Scientist: The target is interleukin 17D: LGPREQARNASCPAGGRPADRRFRPPTNLRSVSPWAYRISYDPARFPRYLPEAYCLCRGCLTGLFGEEDFHFRSTPVYMPAVILRRTSACAGGRSVYMEDYVTIPVGCTCVPEQEKDADSINSSIDKQGAKLLLGPNNKPSSP

The starting antibody Fv, numbered sequentially along each chain, is: VH: EVQLVESGGGLVQPGGSLRLSCAASGFTFSDYDMTWVRQAPGKGLEWVSVIQDDGITYYADSVKGRFTISRHNSKNTLFLQMNSLRAEDTAVYYCARDEGPKGLAVWGQGTTVTVSS VL: DIQMTQSPSSLSASVGDRVTITCRASQSIIVMLNWYQQKPGKAPKLLIFAASNLLTGAPSRFSGSGSGTDFTLTISSLQPEDFATYYCQQFDVYGRATFGQGTKLEIK

Co-folded model of the target and the binder:
């Protein structure tokens, strides 16, 4: 797929009930940070097609009934890879390829949502409002 | 209008040779990979070969060593040279423009190859 | 060698029925699968690419789903013009391909 084309109907499977134990969906949909795939296509790259993961949810499905919990964030996991990339140079009527080091998203993981930086709270003038809401969740952070 | 028109089919004896052509128009031919797909009478589709825009080729195992795909970009023509033909090569042969991750979106009407005594 | 097996080989259904055709790969192909429709005497037509993307201009009653080894093509409300044979086709990272054996859909 080109960069502007995306899989249709891929959406966060939140608001769901826990999966029935007798039915096991594939790993990418069983995750609390579920992901789907798109196909990266580059005719100047060998290999030309690479599946790339993207996260289906912004938060994680860690709520009591499988709902999206925004105290957590779904985040891509990357794999380093070496590919060959075609250059403009030619030798003997053939294109010259060079190694290129890329990272490929292969799935998503769930991380805690990080609270805002507390620098503005420790500044002189703006302390009173910001002190009450420092955490990414419901709690002020301790320095 | 994007068009692909195959030609060169016919009746040929086992062990013989035949060269198929596919004339392309309505698009920049050199920008696209091109693919041959065949279909034996009453049977399903079988991928045969692809030639990529940079000339790299791949073949189905059933035709490796016997078939050669090639292209002449300045004449907007794709070719399939078929040697050592066998009865099981009897099929309608389609050329198709390969759209990468979008698959084979443009097809010709096909040309019939019959390998028979 | 990746083998693609379609089920069923043929089926009959009535106009308005919901029809599901399945395709199974012998090993994971992630989402690298396309669906084609072929009417008698005609070249195949692409319907679905990359498992679930409907080609622009294809009727919205067609949809595709699946990842890994198991894929489905669904026709939500069968129309008379949907009488055809349907093929799945995997492709690999190099651009080689394999078709399933086809599913013939007949309308009662």
């Amino acid at each position: 797929l080109g960069p502007r084309e995306q899989a249709r109907n891929a959406s966060c499977p939140a608001g769901g009930r826990p999966a029935d134990r007798r039915f096991r969906p594939p790993t990418n949909l069983r995750s609390v940070s579920p992901w789907a795939y798109r196909i990266s296509y580059d005719p100047a790259r060998f290999p030309r097609y690479l599946p790339e993961a993207y996260c289906l949810c912004r938060g994680c499905l860690t709520g009591l009934f499988g709902e999206e919990d925004f105290h957590f964030r779904s985040t891509p996991v990357y794999m380093p890879a070496v590919i060959l990339r075609r250059t403009s140079a030619c030798a003997g009527g053939r294109s010259v390829y060079m190694e290129d080091y890329v990272t490929i998203p292969v799935g998503c993981t769930c991380v805690p949502e990080q609270e805002k930086d507390a620098d503005s709270i420790n500044s002189s003038i703006d302390k009173q409002g910001a002190k009450l809401l420092l955490g990414p969740n419901n709690k002020p952070s301790s320095p | 209008e994007v068009q692909l028109v195959e030609s060169g089919g016919g009746l040929v004896q086992p062990g013989g040779s035949l060269r198929l052509s596919c004339a392309a128009s309505g698009f920049t031919f050199s920008d696209y990979d091109m693919t041959w797909v065949r279909q034996a009478p009453g049977k399903g589709l079988e991928w045969v070969s692809v030639i990529q825009d940079d000339g790299i080729t791949y073949y189905a195992d059933s035709v490796k060593g016997r078939f050669t795909i090639s292209r002449h970009n300045s004449k907007n023509t794709l070719f399939l040279q078929m040697n050592s033909l066998r009865a099981e090569d009897t099929a309608v042969y389609y050329c198709a423009r390969d759209e990468g991750p979008k698959g084979l979106a443009v097809w010709g009407q096909g040309t019939t190859v019959t390998v028979s005594s | 060698d990746i083998q693609m097996t379609q089920s069923p080989s043929s089926l009959s259904a009535s106009v308005g029925d919901r029809v599901t055709i399945t395709c199974r790969a012998s090993q994971s192909i992630i989402v690298m699968l396309n669906w084609y429709q072929q009417k008698p005497g005609k070249a195949p037509k692409l319907l679905i690419f990359a498992a679930s993307n409907l080609l622009t201009g294809a009727p919205s009653r067609f949809s595709g789903s699946g990842s890994g080894t198991d894929f489905t093509l669904t026709i939500s409300s069968l129309q008379p013009e949907d009488f055809a044979t349907y093929y799945c086709q995997q492709f690999d990272v190099y651009g080689r391909a394999t078709f399933g054996q086809g599913t013939k859909l007949e309308i009662k």

All structures and binding effects here are computed predictions, not measurements.

In the first round, is the VH Q52H variant predicted to bind less well than its parent, the starting design?

Colleague: Yes, less well. VH Gln52, in CDR-H2, packs against the target's Arg48. Histidine may fit less comfortably beside that long side chain, but the variant has no reliable pose to show why.

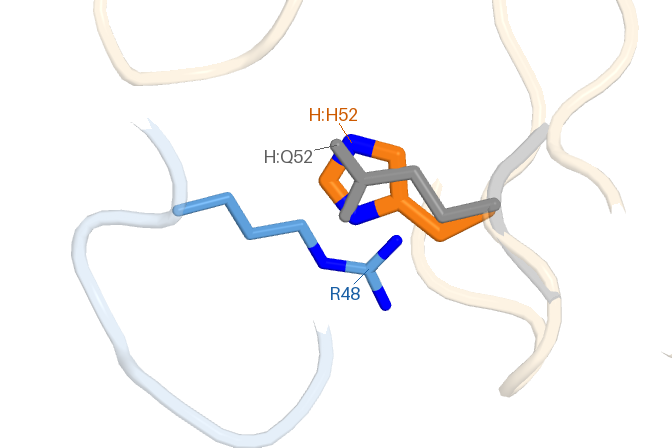
VH Q52H overlaid on the parent's pose by Arg48, with the old side chain gray, the new one orange and target residues blue. The close-ups each come from a single predicted structure, whose polar contacts are dashed; some don't hold up in repeat predictions, and the text doesn't count them.

Scientist: With VL S52D and VL F91R together, is binding expected to be tighter?

Colleague: No, much weaker, and the pose is uncertain. VL Ser52 has no stable contact, while VL Phe91 in CDR-L3 rests against the target's Tyr49. Replacing that ring with a charge is a plausible cost, though the two changes aren't separated.

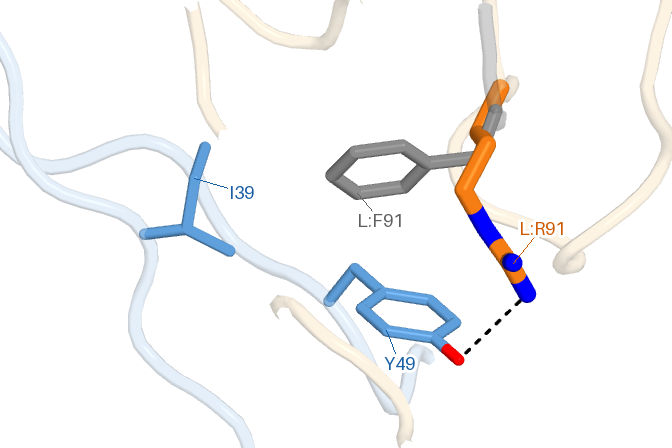
VL F91R with the target's Ile39 and Tyr49.

Scientist: Tell me whether VH D33P leaves predicted binding better or worse.

Colleague: Neither; it looks about equal. VH Asp33 in CDR-H1 forms a salt bridge with the target's Arg48, whereas proline only grazes Arg48 and Tyr41. That bridge seems dispensable, perhaps because other aspartates also reach the arginine. The parent stays.

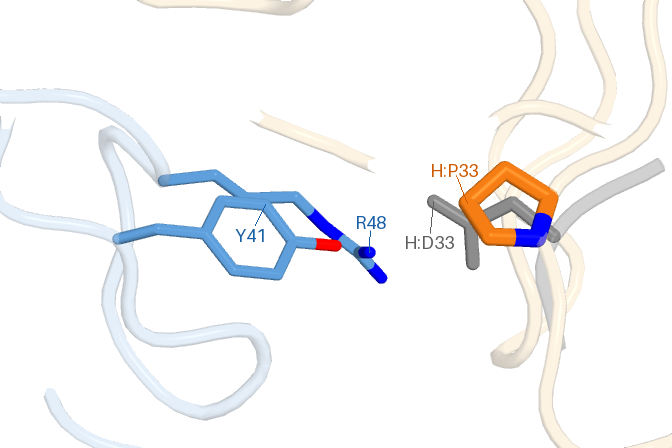
VH D33P with the target's Tyr41 and Arg48.

Scientist: Does modelled binding get worse or better with VL G95V?

Colleague: Much worse, most likely. VL Gly95 only brushes the target's Tyr49, and the valine variant can't be placed with confidence. A branched side chain may crowd CDR-L3 or prevent a backbone turn that glycine allows.

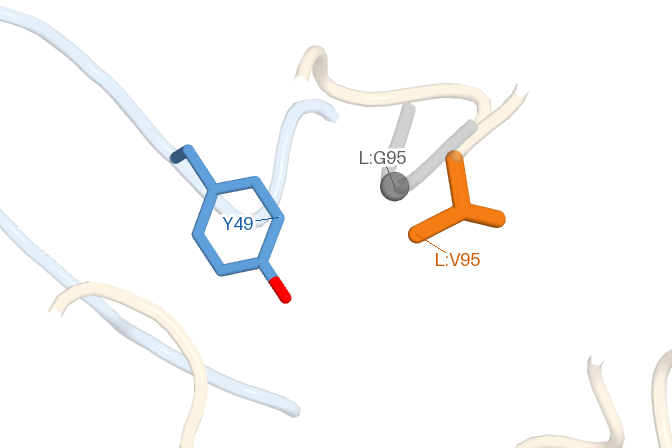
VL G95V with the target's Tyr49.

Scientist: True or false: VH P101W would boost predicted affinity.

Colleague: False; it drops sharply. VH Pro101 in CDR-H3 nestles against the target's Ile39, Tyr41 and Tyr49. With tryptophan no dependable pose emerges. I infer that the spot suits a compact ring, and proline may also hold the loop in shape.

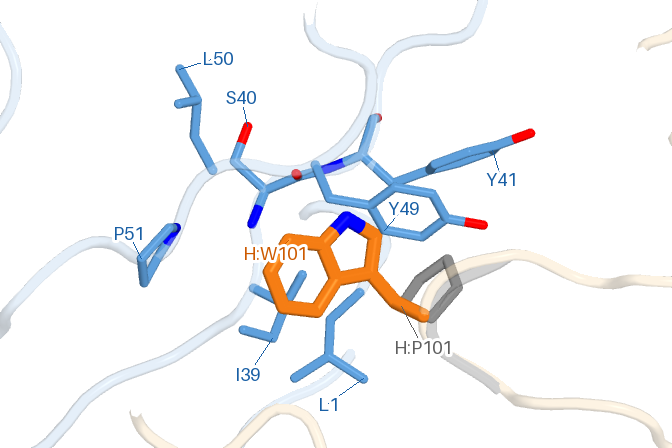
VH P101W overlaid on the parent's pose, with target residues including Ile39, Tyr41 and Tyr49.

Scientist: How would you categorise VH Y58H: affinity-enhancing, reducing or neutral?

Colleague: Affinity-reducing, by prediction. VH Tyr58 lightly touches the target's Phe46, while histidine keeps no lasting contact. VH Asp54 also loses its salt bridge to the target's Arg48. The larger ring may help seat CDR-H2.

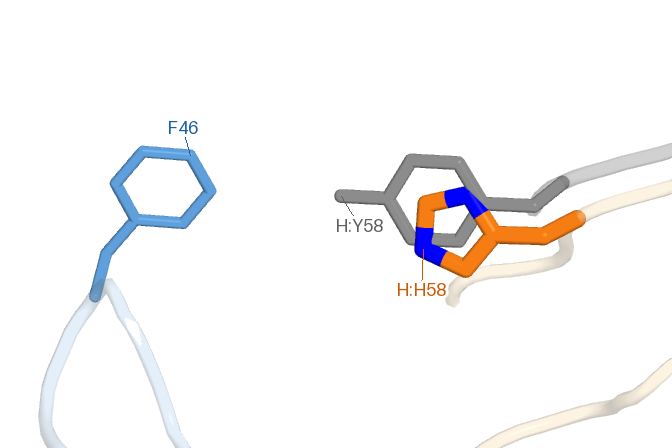
VH Y58H with the target's Phe46.

Scientist: Is the VL I30D variant expected to bind less well than the parent?

Colleague: Yes, far less well. VL Ile30 in CDR-L1 lies against the target's Tyr37 and Pro51. The variant's pose is unresolved, but aspartate would put a charge on a largely nonpolar patch, where shedding water is costly.

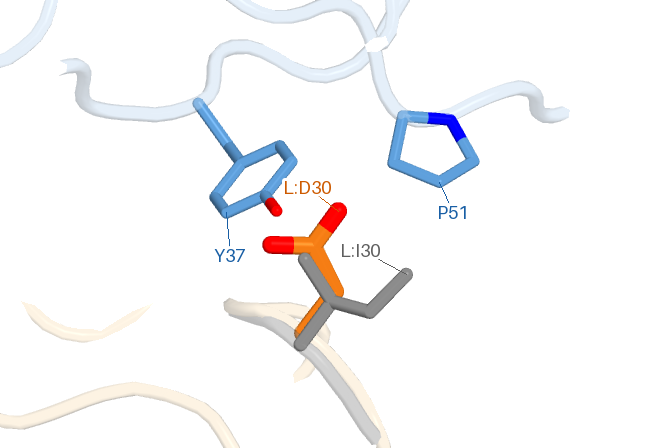
VL I30D overlaid on the parent's pose, with the target's Tyr37 and Pro51.

Scientist: Does pairing VH D54G with VL F91I give tighter predicted binding?

Colleague: No; it is far weaker, with no trustworthy pose. VH Asp54 forms salt bridges with the target's Arg48 and Arg86 and a hydrogen bond with Tyr97, all beyond a glycine. Isoleucine meanwhile removes the aromatic ring beside the target's Tyr49. Either loss could be responsible.

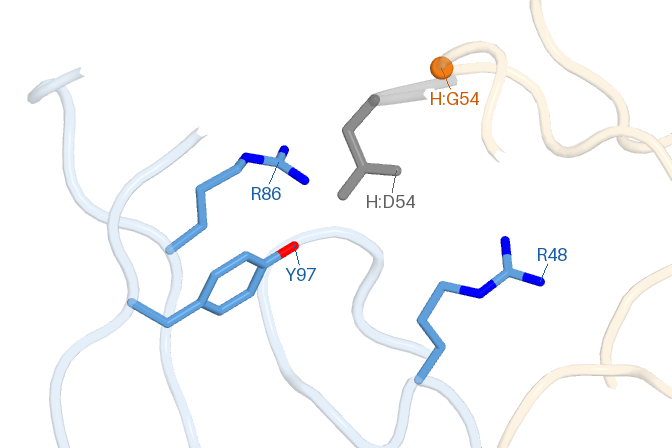
VH D54G with the target's Arg48, Arg86 and Tyr97.

Scientist: Do VH Y58A and VL G95V together leave modelled binding better or worse?

Colleague: Much worse, and the placement is uncertain. The original residues only skim the target's Phe46 and Tyr49, respectively. Since VL G95V does comparable harm alone, this round says little about the alanine.

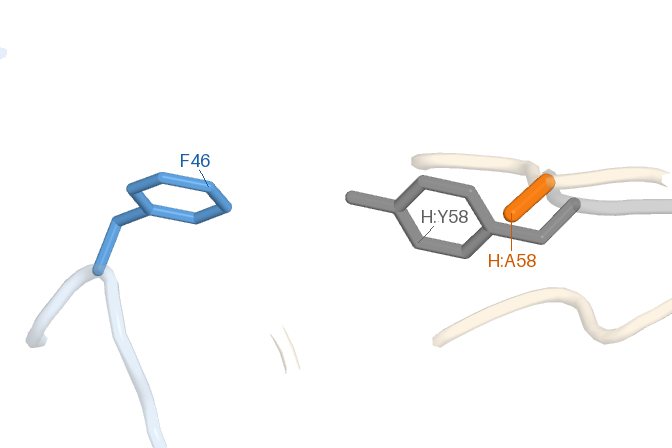
VH Y58A with the target's Phe46.

Scientist: Which way does predicted binding go with VH Q52Y?

Colleague: Better, most likely. VH Tyr52 keeps glutamine's packing on the target's Arg48 and adds Phe46. Its ring may span the two in a way the smaller histidine cannot. VH Asp54 loses its bridge to the target's Arg48 but now packs against Arg86, and VH Asp98 gains a hydrogen bond to the target's Tyr49. This becomes the parent.

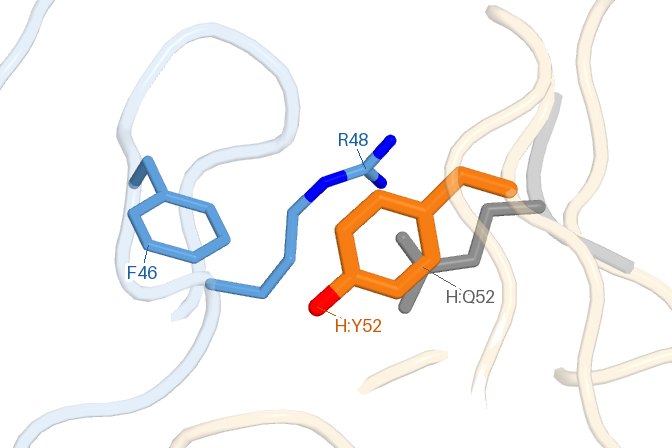
VH Q52Y with the target's Phe46 and Arg48.

Scientist: True or false: VH D53S with VL V93S would raise computed affinity.

Colleague: False; it goes down. VH Asp53 bridges the target's Arg48 and Arg86, whereas serine hardly reaches Arg48. VL Ser93 keeps valine's contact with the target's Pro47 and its backbone hydrogen bonds to Arg48 and Tyr49. It trades packing on Tyr49 for another bond to that residue's backbone, while VL Met32 gains packing there. I suspect the lost charge, but neither change appears alone.

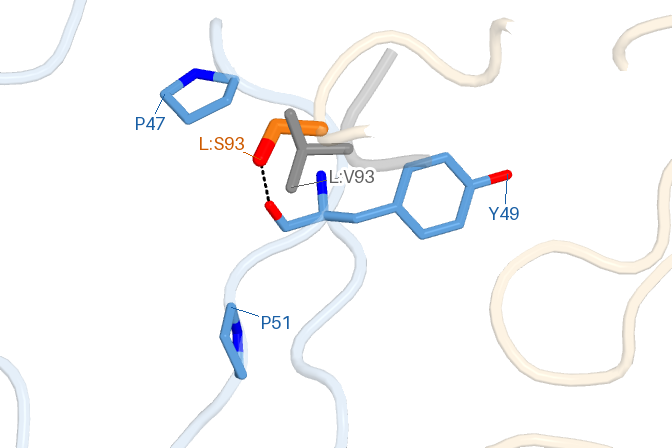
VL V93S with the target's Pro47, Tyr49 and Pro51.

Scientist: What category fits VH Y52D combined with VH D53E?

Colleague: Strongly affinity-reducing, as modelled, with no convincing pose. Aspartate removes the ring lying on the target's Phe46 and Arg48, and glutamate lengthens the side chain that pairs with Arg48 and Arg86. Extra negative charge apparently isn't enough near these arginines, though the blame can't be divided.

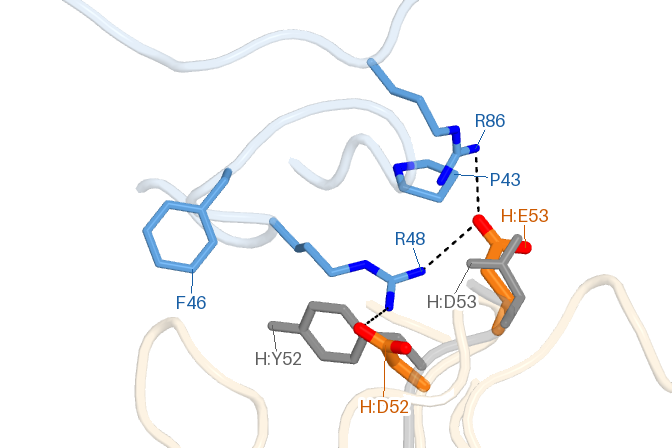
VH Y52D and VH D53E with the target's Pro43, Phe46, Arg48 and Arg86.

Scientist: Is the VH I56W variant predicted to bind less well than the parent?

Colleague: No, it binds better in the model. VH Ile56 only grazes the target's Phe46 and Tyr97. Tryptophan packs against Phe46 and Arg94 and hydrogen-bonds to the backbone of Ser95, and VH Asp54 gains packing and a hydrogen bond with that serine too. A broad ring with an NH donor seems to suit this underfilled spot. It joins VH Q52Y in the new parent.

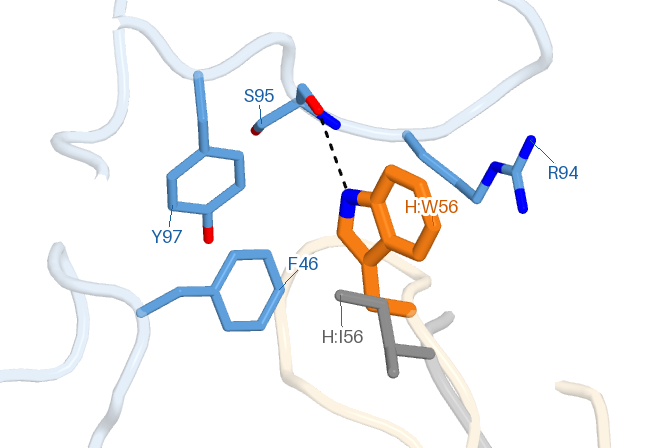
VH I56W with the target's Phe46, Arg94, Ser95 and Tyr97.

Scientist: Should we expect tighter binding from VH D54N?

Colleague: No; predicted binding is weaker. VH Asp54 packs against the target's Arg86 and Ser95, forms a salt bridge with Arg86, and hydrogen-bonds to Ser95 and Tyr97. Asparagine keeps only the Tyr97 bond, and the pose shifts. VH Tyr52 loses the target's Phe46, and VH Trp56 loses Arg94 and Ser95. New VL contacts with the target's Asn9, Asn28 and Pro51 don't compensate. As the two side chains are similar in size, the charge probably anchors this loop.

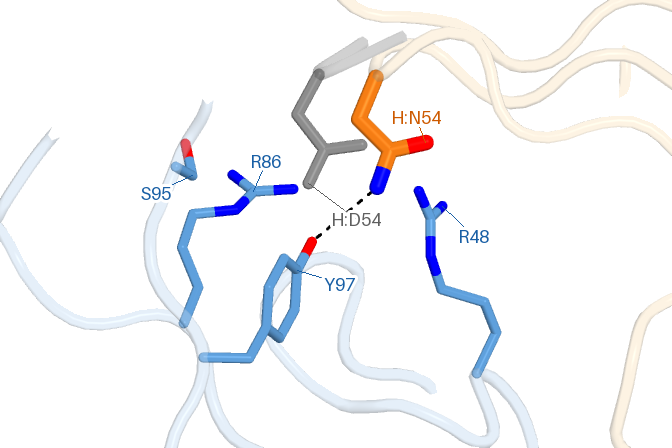
VH D54N with the target's Arg48, Arg86, Ser95 and Tyr97.

Scientist: Does VH G100S leave computed binding better or worse?

Colleague: Neither; it looks about level. VH Gly100 brushes the target's Tyr41 and Tyr49. Serine packs against Pro3 and Tyr41 and makes a backbone hydrogen bond with Arg4, while its CDR-H3 neighbours pick up the target's Arg4 and Gln6. However, VH Asp98, VH Pro101 and VL Met32 lose contacts with the target's Tyr49, Tyr41 and Ile39, respectively. The gains and losses seem to cancel, and the parent stays.

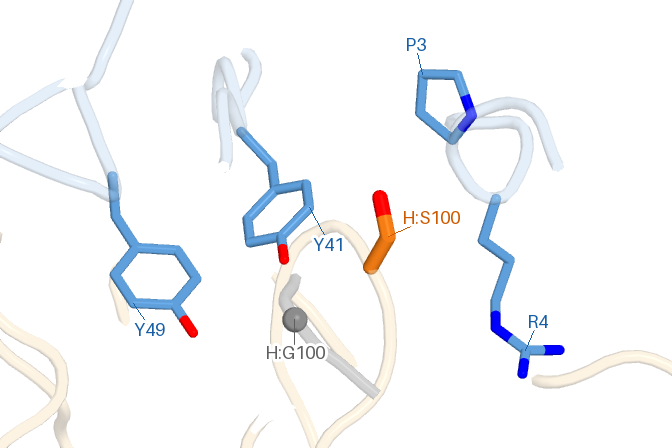
VH G100S with the target's Pro3, Arg4, Tyr41 and Tyr49.

Scientist: Does predicted binding get worse or better with VH D98H plus VL V31I?

Colleague: Better, most likely. VH His98 keeps aspartate's hydrogen bond to the target's Tyr49. VL Ile31, one carbon larger than valine, retains the target's Tyr37 and Ile39 and adds Arg38, while VL Met32 gains packing on the target's Pro51. Fuller packing along that strand could explain it, but so could removing the aspartate's charge. Both changes are kept.

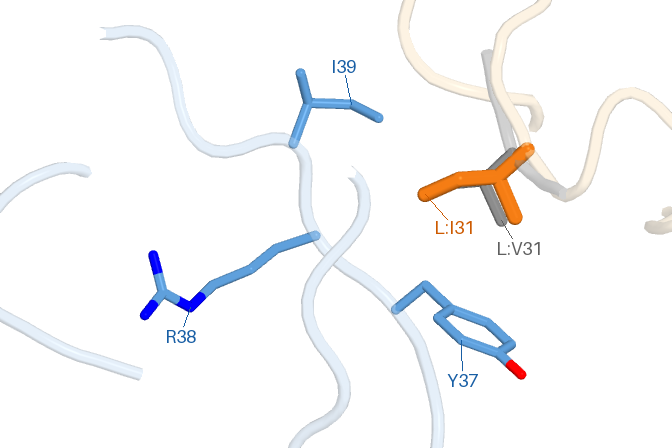
VL V31I with the target's Tyr37, Arg38 and Ile39.

Scientist: Which design comes out best overall?

Colleague: The one carrying VH Q52Y, VH I56W, VH D98H and VL V31I. It is predicted to bind far better than the start, with moderate confidence in its interface. Its sequence is: VH: EVQLVESGGGLVQPGGSLRLSCAASGFTFSDYDMTWVRQAPGKGLEWVSVIYDDGWTYYADSVKGRFTISRHNSKNTLFLQMNSLRAEDTAVYYCARHEGPKGLAVWGQGTTVTVSS VL: DIQMTQSPSSLSASVGDRVTITCRASQSIIIMLNWYQQKPGKAPKLLIFAASNLLTGAPSRFSGSGSGTDFTLTISSLQPEDFATYYCQQFDVYGRATFGQGTKLEIK

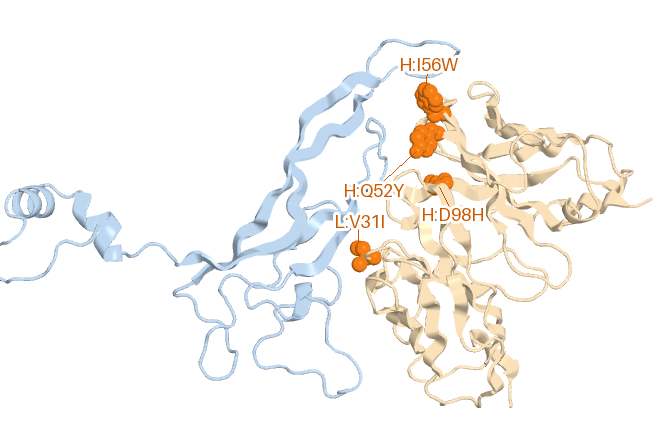
The whole final complex, with the target pale blue, the binder pale orange and the changed side chains as orange spheres.

Scientist: So what does this target want from a binder?

Colleague: The predictions favor large aromatics around its Phe46: VH Tyr52, Trp56 and Tyr58, along with VL Tyr94. Beside them, they favor aspartates at VH 53 and 54, facing the target's Arg48 and Arg86. The evidence is clearest for VH Asp54, while the salt bridge from VH Asp33 looks optional.

The target's surface formed by Tyr37, Ile39, Tyr41, Tyr49 and Pro51 appears to prefer well-fitted nonpolar side chains: VL Ile30, Ile31, Met32 and Phe91, and the compact VH Pro101. VL Val93 pairs with the target's backbone at Arg48 and Tyr49, and VH 98 offers Tyr49 a hydrogen bond.

The predictions argue against a charge at VL 30, bulk at VH 101 or VL 95, histidine at VH 52 or 58, and neutralising VH Asp54. Replacing VL Phe91 or VH Asp53 also looks risky, although those changes only appear in pairs. Larger side chains seem most useful where they extend existing packing without displacing its neighbours.